# Minibinder design against a DUF559 domain-containing protein

The target was a DUF559 domain-containing protein from Alphaproteobacteria.

Target sequence: MGRSSIDQTTRARSRRLRREMTHQEVKLWLKLRELNRLGAGFRRQGAIGPYIADFVWFTARLVIEVDGDQHGNLRQATDLQRDDWLRQEGFIVQRFWNHEIDGNLDGVMQAISERIQCRLEGN

Starting binder: MSYEEILEKLRALALLFALKNRKAVSLEEYAEKLKPFFGYDDDDDDYDYPVKSEEDFREILSEMEEYFSELYRKYPGDSTLEAILSIIRRRKSQ

In silico complex, binder last:
């Protein structure tokens, strides 16, 4: 009886889902961790109802998503349903393209910081 | 309100203060001062507060008040620090 492959399948949990990030997700996560040291509460690949968000701060109800380049329109319809559900639950979703993370990470972090300030100042 | 909810509120306000004063505050020094209060997760995204109970929280409240009062003397009139100190002092009186 093999000990590794069967056990690995039966132990597939949220912890395993969080071990695989893209290069752009890693870049952004390192910046979000700096904010966590200052008081933010971002988590990687957090479950929100039926969805998994790339990054979420639950108490601020803020979701941050990193999107790859589009290859078609199929994802747009699913994104609208997901966003609508998240909005009904009080979440705000900020999305950034991979090329924004790679080419303008400072601008991405400024936009995130501005959203955080708006959210924390009571709105 | 649970000590956990109060900690989350205080942590969010501490971040707001840092974001509003990022040029005037040594962010590395600030982060180190916050660590005993709120912790941080270096390698694990299942992050636990260093405060694990109401008793832990009450013991740390005086340390928090001392630090944020010191900061308020450096930044008098800051509304975020006033909110932080108000929460701490109200909880200490309960």
């Amino acid at each position: 009886m093999g000990r590794s492959s069967i056990d690995q399948t039966t132990r597939a949990r949220s912890r395993r889902l969080r071990r695989e990030m893209t290069h752009q997700e890693v870049k952004l996560w390192l910046k979000l961790r700096e904010l966590n040291r200052l008081g933010a509460g971002f988590r990687r690949q957090g479950a929100i109802g039926p969805y998994i968000a790339d990054f979420v701060w639950f108490t601020a109800r803020l979701v941050i998503e990193v999107d790859g380049d589009q290859h078609g329109n199929l994802r747009q319809a699913t994104d609208l349903q997901r966003d609508d559900w998240l909005r009904q639950e009080g979440f705000i979703v900020q999305r950034f393209w991979n090329h924004e993370i790679d080419g303008n990470l400072d601008g991405v972090m400024q936009a995130i910081s501005e959203r955080i300030q708006c959210r924390l100042e009571g709105n | 309100m649970s000590y956990e909810e109060i900690l989350e509120k205080l942590r969010a306000l501490a971040l707001l203060f840092a974001l509003k004063n990022r040029k005037a505050v040594s962010l590395e020094e600030y982060a180190e001062k916050l660590k005993p209060f709120f912790g941080y997760d270096d390698d694990d995204d299942d992050y636990d507060y260093p405060v694990k109970s109401e008793e832990d929280f009450r013991e740390i409240l005086s340390e928090m008040e001392e630090y944020f009062s010191e900061l308020y003397r450096k930044y008098p009139g800051d509304s975020t620090l006033e909110a932080i100190l108000s929460i701490i002092r109200r909880r200490k009186s309960q």

All structures and binding outcomes here came from computer predictions, with nothing measured.

## The binder's first two helices and the loop after them

The first candidate combined L16A, Y30E, L34F and Y47R. Leu16 had rested against target Gln117, Leu120 and Glu121, and Leu34 against target Leu38, while Tyr30 and Tyr47 only grazed target Leu38 and Arg43, respectively. Predicted affinity decreased sharply. The binder could not be placed reliably, perhaps because it lost nonpolar surface and brought an arginine near an arginine-rich region.

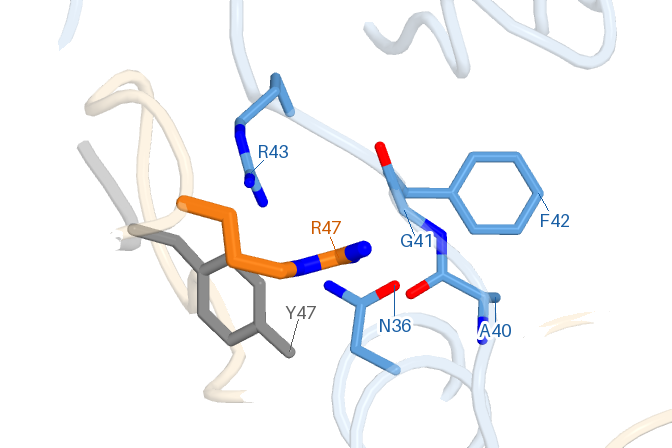
Y47R overlaid on the earlier pose near target Asn36, Phe42 and Arg43, with the old side chain gray, the new one orange and target residues blue. Only one of the repeated predictions is pictured each time, with dashes for its possible hydrogen bonds; the text goes by what most predictions agree on, which may be fewer bonds.

L15F replaced a first-helix leucine that lay against target Leu38, Gly39, Ala40 and Trp57. It was predicted to be neutral, and the starting design remained the running best. The ring also reached target Leu35 and Ile116, but polar contacts lost elsewhere may have offset that gain.

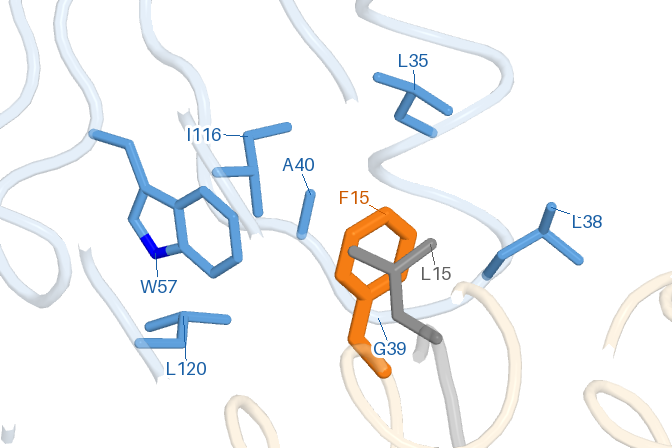
L15F among target Leu35, Leu38, Trp57 and Ile116.

L15R and L19R altered the same leucine and another that touched target Ile116 and Gln117. Computed binding went down steeply. No dependable pose emerged, plausibly because burying charges on a nonpolar patch is costly.

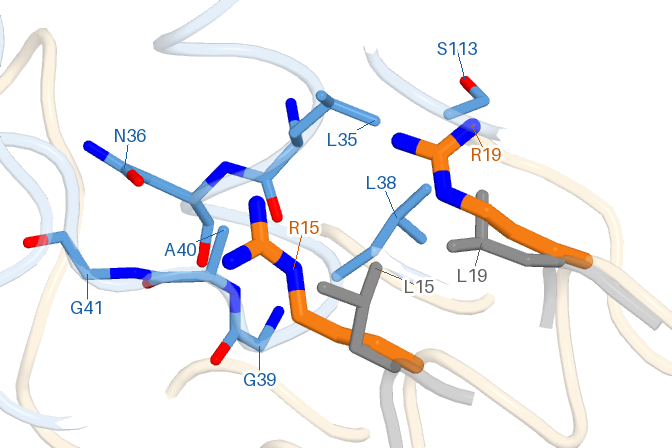
L15R and L19R overlaid on the earlier pose near target Leu35, Leu38 and Ser113.

Y30T came with D42Y. Tyr30 had brushed target Leu38, and the loop's Asp42 had formed a salt bridge with target Arg33. The pair came out far behind in the prediction. Its placement was uncertain, and either the missing acid or the smaller side chain at 30 could have been responsible.

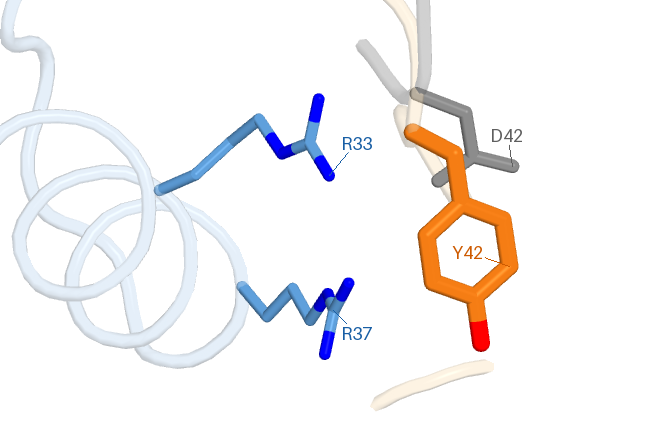
D42Y beside target Arg33 and Arg37.

K33Y changed a second-helix lysine with no stable target contact. It was predicted to be strongly deleterious. The tyrosine made no stable contact either, and although binder Glu32 lost its salt bridge to target Arg37, the contacts left the size of the drop unexplained.

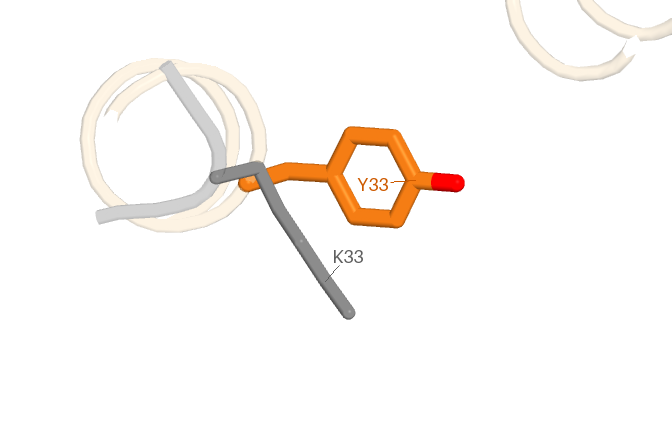
K33Y, with no target residue close enough to draw.

A14Q lengthened a first-helix alanine that had only skimmed target Leu38. Predicted affinity decreased greatly. The glutamine hydrogen-bonded to that residue's backbone, but binder Leu34 lost its contact with the same leucine, suggesting that the longer side chain disturbed the packing.

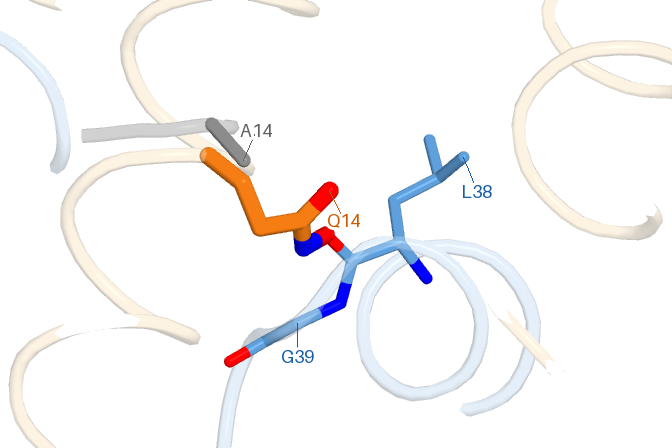
A14Q next to target Leu38 and Gly39.

## The acidic loop and its surroundings

S26D replaced a serine just before the second helix that had no lasting target contact. The candidate came out ahead in the prediction and became the running best. Asp26 also stayed clear of the target, while binder Asp44 gained a salt bridge to target Arg44. The benefit was presumably indirect, perhaps from capping the helix or adding negative charge opposite a basic surface.

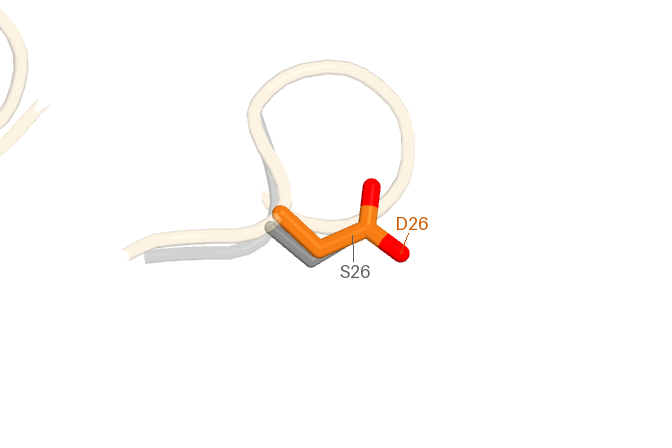
S26D, with no target residue close enough to draw.

E8D and D42E followed. First-helix Glu8 had touched and hydrogen-bonded to target Thr59, whereas Asp42 now barely reached target Arg33. Computed binding went up, and both changes joined the running best. Asp8 let go of the threonine, Glu42 formed a salt bridge with target Arg37, and binder Asp45 settled against target Trp29 and Arg33. The longer acid's reach may have helped, though neither change was tested alone.

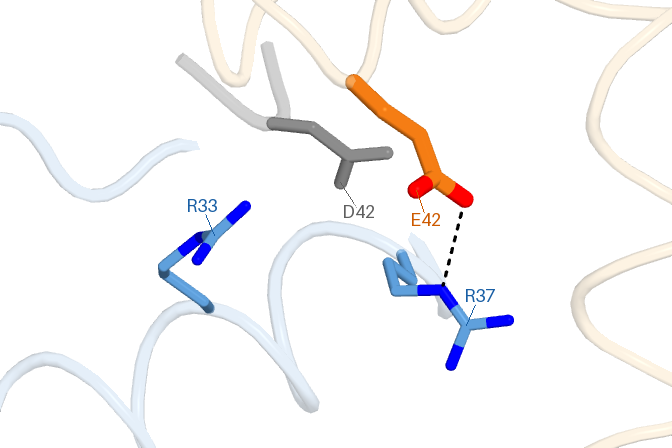
D42E with target Arg33 and Arg37.

L19W was paired with D45S. Leu19 had contacted target Ile116 and Gln117. Asp45 had lain against target Trp29, paired with target Arg33 and made a backbone hydrogen bond to target Arg43. The changes were predicted to destabilize the complex severely. In a shifted pose, Trp19 met target Met109, Gln110 and Ser113, and Ser45 touched target Gly41. The bulky ring may have displaced the helix, though the loop also lost contacts.

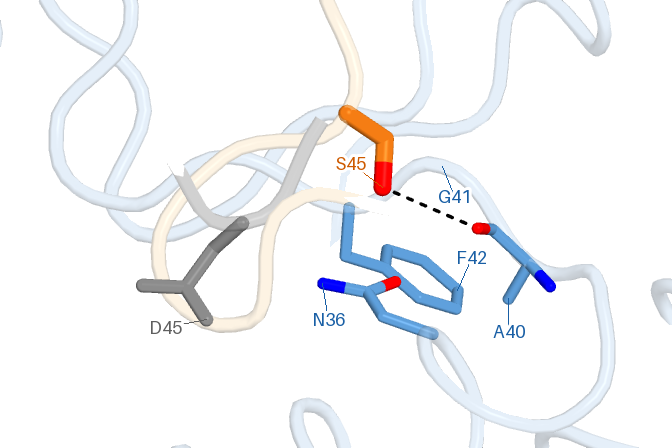
D45S near target Asn36, Gly41 and Phe42, with the old binder overlaid on the new pose.

## Around target Arg37 and Leu38

The next candidate carried L19F, E28P, E32D and L34F. Leu19 had sat on target Ile116 and Gln117, Leu34 on target Leu38, and both glutamates had formed salt bridges with target Arg37. It fell far behind in the prediction. Phe19 touched target Leu35, Ser113 and Ile116, and Phe34 touched target Leu38 and Gly39, but neither Pro28 nor Asp32 held the arginine. Those missing charge pairs were a likely cost.

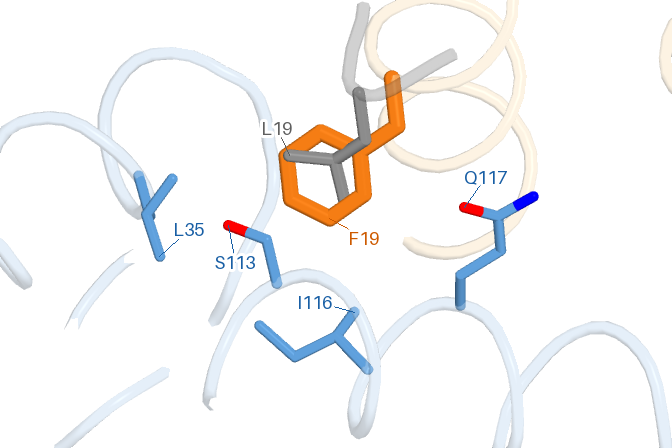
L19F among target Leu35, Ser113, Ile116 and Gln117.

A18W enlarged a first-helix alanine resting on target Leu38. Predicted affinity decreased. Tryptophan found no new partner, and binder Lys20 lost a salt bridge to target Glu121, so the ring may have been too large for the gap.

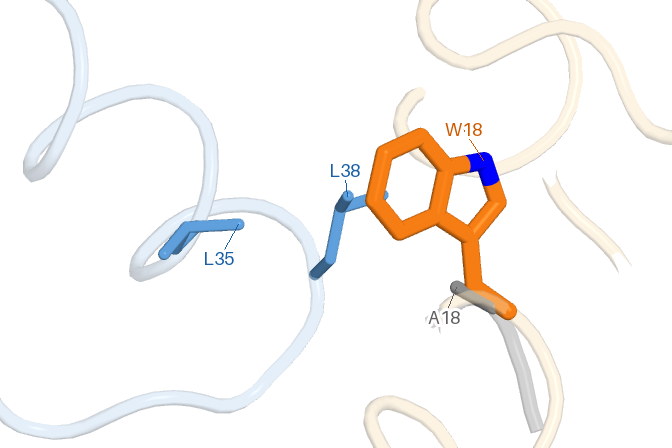
A18W near target Leu35 and Leu38, with the old binder overlaid on the new pose.

L15M, E28D, E42D and Y47E were tried together. Leu15 had covered the target patch from Leu38 to Ala40 plus Trp57, both glutamates had paired with target Arg37, and Tyr47 had touched and hydrogen-bonded to target Asn36 and Gly39. The set was predicted to be deleterious. The pose moved, with Met15 extending to target Leu35 and Ile116 and Asp28 keeping its salt bridge. Asp42 lost its own and Glu47 made no steady contact, so a loosened loop may have outweighed the extra packing.

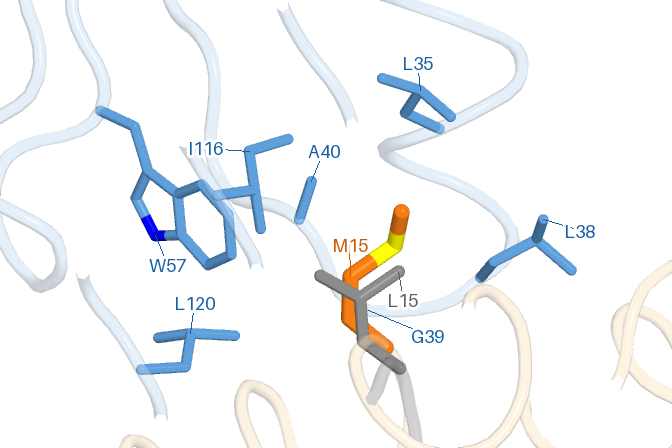
L15M among target Leu35, Leu38, Trp57 and Ile116.

## The nonpolar patch near target Trp57

Another candidate joined L15F, A18V, D43E and D45G. Leu15 and Ala18 had both touched target Leu38, with Leu15 also covering target Gly39, Ala40 and Trp57. Asp43 had no regular partner, and Asp45 had engaged target Trp29, Arg33 and Arg43. The combination was predicted to stabilize the complex and became the running best.

Phe15 added target Leu35 and Ile116, while Val18 and Glu43 made only glancing contacts. The backbones of Gly45 and Glu42 hydrogen-bonded to target Asn36 and Arg33, respectively, and binder Asp44 paired with target Arg15. Since L15F alone had been neutral in the starting design, the gain may have depended on the loop resettling around a flexible glycine.

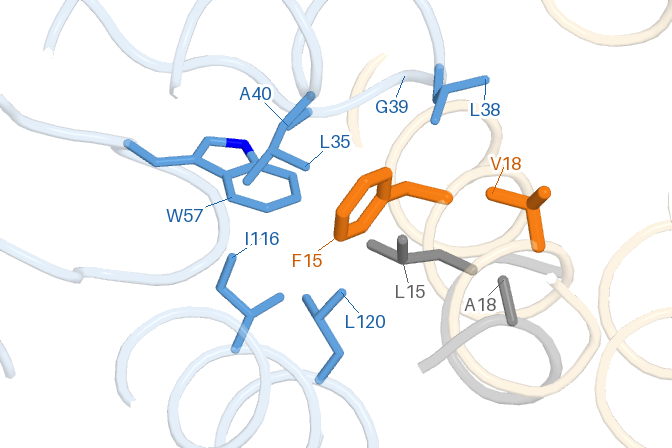
L15F and A18V by target Leu35, Leu38, Trp57 and Ile116.

F15M and L16Q changed the ring on that patch and the leucine lying against target Gln117, Leu120 and Glu121. Computed binding went down heavily. Met15 reached target Leu120 but lost target Trp57, and the polar Gln16 hardly met the target. Weaker nonpolar packing was the likely cause, though the two effects could not be separated.

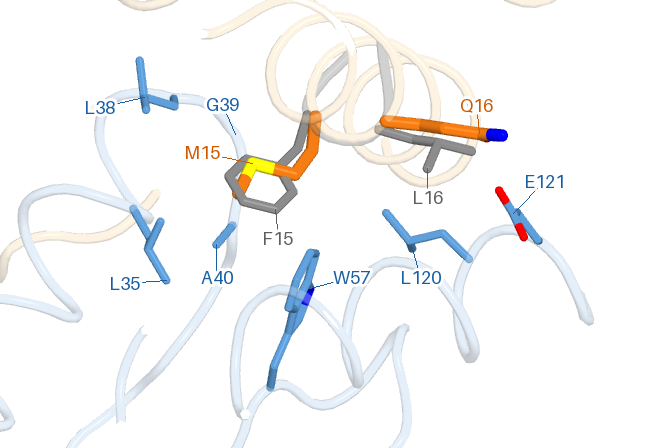
F15M and L16Q near target Leu38, Trp57, Leu120 and Glu121.

## The loop near target Arg43

D46E lengthened an acid that had formed a salt bridge with target Arg43. Predicted affinity held about level, and the change was not kept. Glutamate preserved the bridge and leaned on the arginine, so either acid appeared to suit.

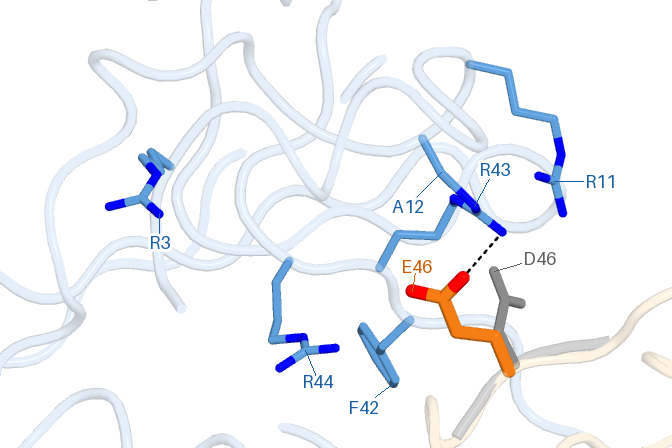
D46E near target Phe42, Arg43 and Arg44.

D48E altered a loop residue without a steady target partner. It was predicted to be neutral and was left out. The glutamate found no partner either, consistent with an exposed position.

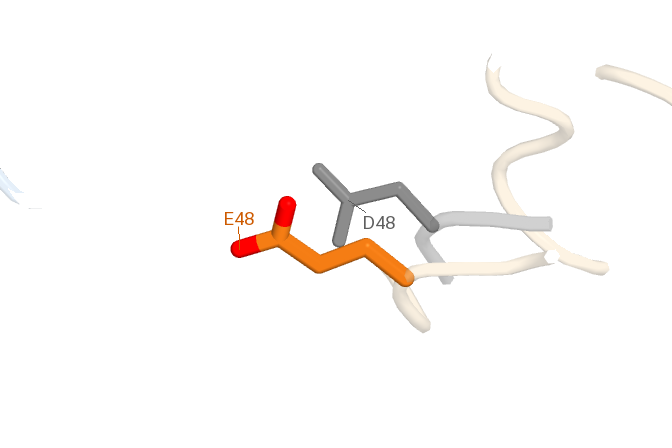
D48E, with no target residue close enough to draw.

D46E was also combined with S79K. Asp46 had paired with target Arg43, and Ser79, in the fourth helix, had no consistent target contact. The candidate came out about even in the prediction, leaving the running best unchanged. Glu46 touched the arginine without a salt bridge and Lys79 engaged nothing, suggesting that this bridge was not critical.

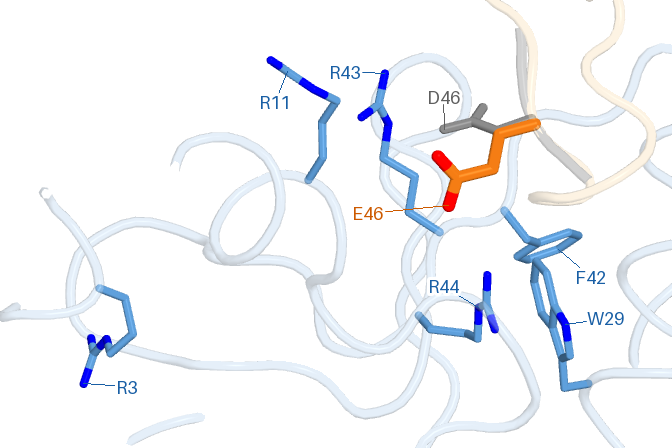
D46E, from the candidate with S79K, near target Trp29, Arg43 and Arg44.

## The overall interface

The best design carried E8D, L15F, A18V, S26D, D42E, D43E and D45G. Its predicted binding was far stronger than that of the start, and its interface was modelled with confidence.

Final binder: MSYEEILDKLRALAFLFVLKNRKAVDLEEYAEKLKPFFGYDEEDGDYDYPVKSEEDFREILSEMEEYFSELYRKYPGDSTLEAILSIIRRRKSQ

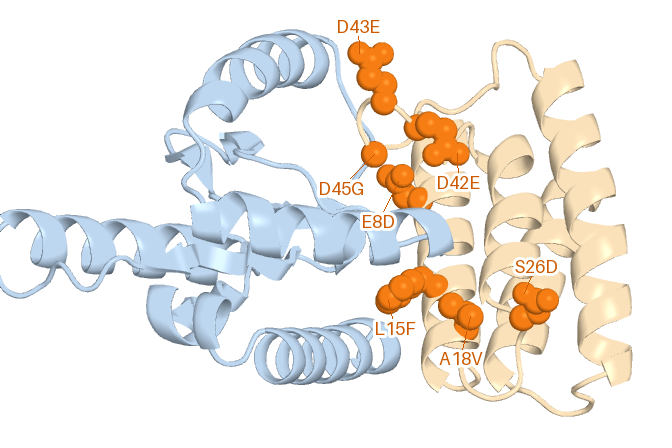
The final complex, with the target pale blue, the binder pale orange and side chains that differ from the start as orange spheres.

The predictions favored a nonpolar first-helix face, with phenylalanine or leucine at binder position 15 over target Leu38 and Trp57, and leucines at 16 and 19 along the target helix bearing Ile116 and Leu120. They also favored small residues at 14 and 18, and Leu34 against target Leu38.

Opposite the target's arginines, the predictions favored acids: binder Glu28 and Glu32 for target Arg37, Asp44 for target Arg15, and either acid at 46 for target Arg43. In the best design, binder Glu42 and Gly45 anchored the loop through their backbones, Tyr40 and Tyr47 lay against target Asn36, and Arg11 hydrogen-bonded to target Gly39. Asp26 was favored even without direct contact.

The predictions argued against glutamine at binder position 14, tryptophan at 18 and tyrosine at 33. With less certainty, since these changes came in groups, they also disfavored charged or polar residues at 15, 16 and 19, aromatic rings at 19 and 34, and replacing Tyr30 or Tyr47.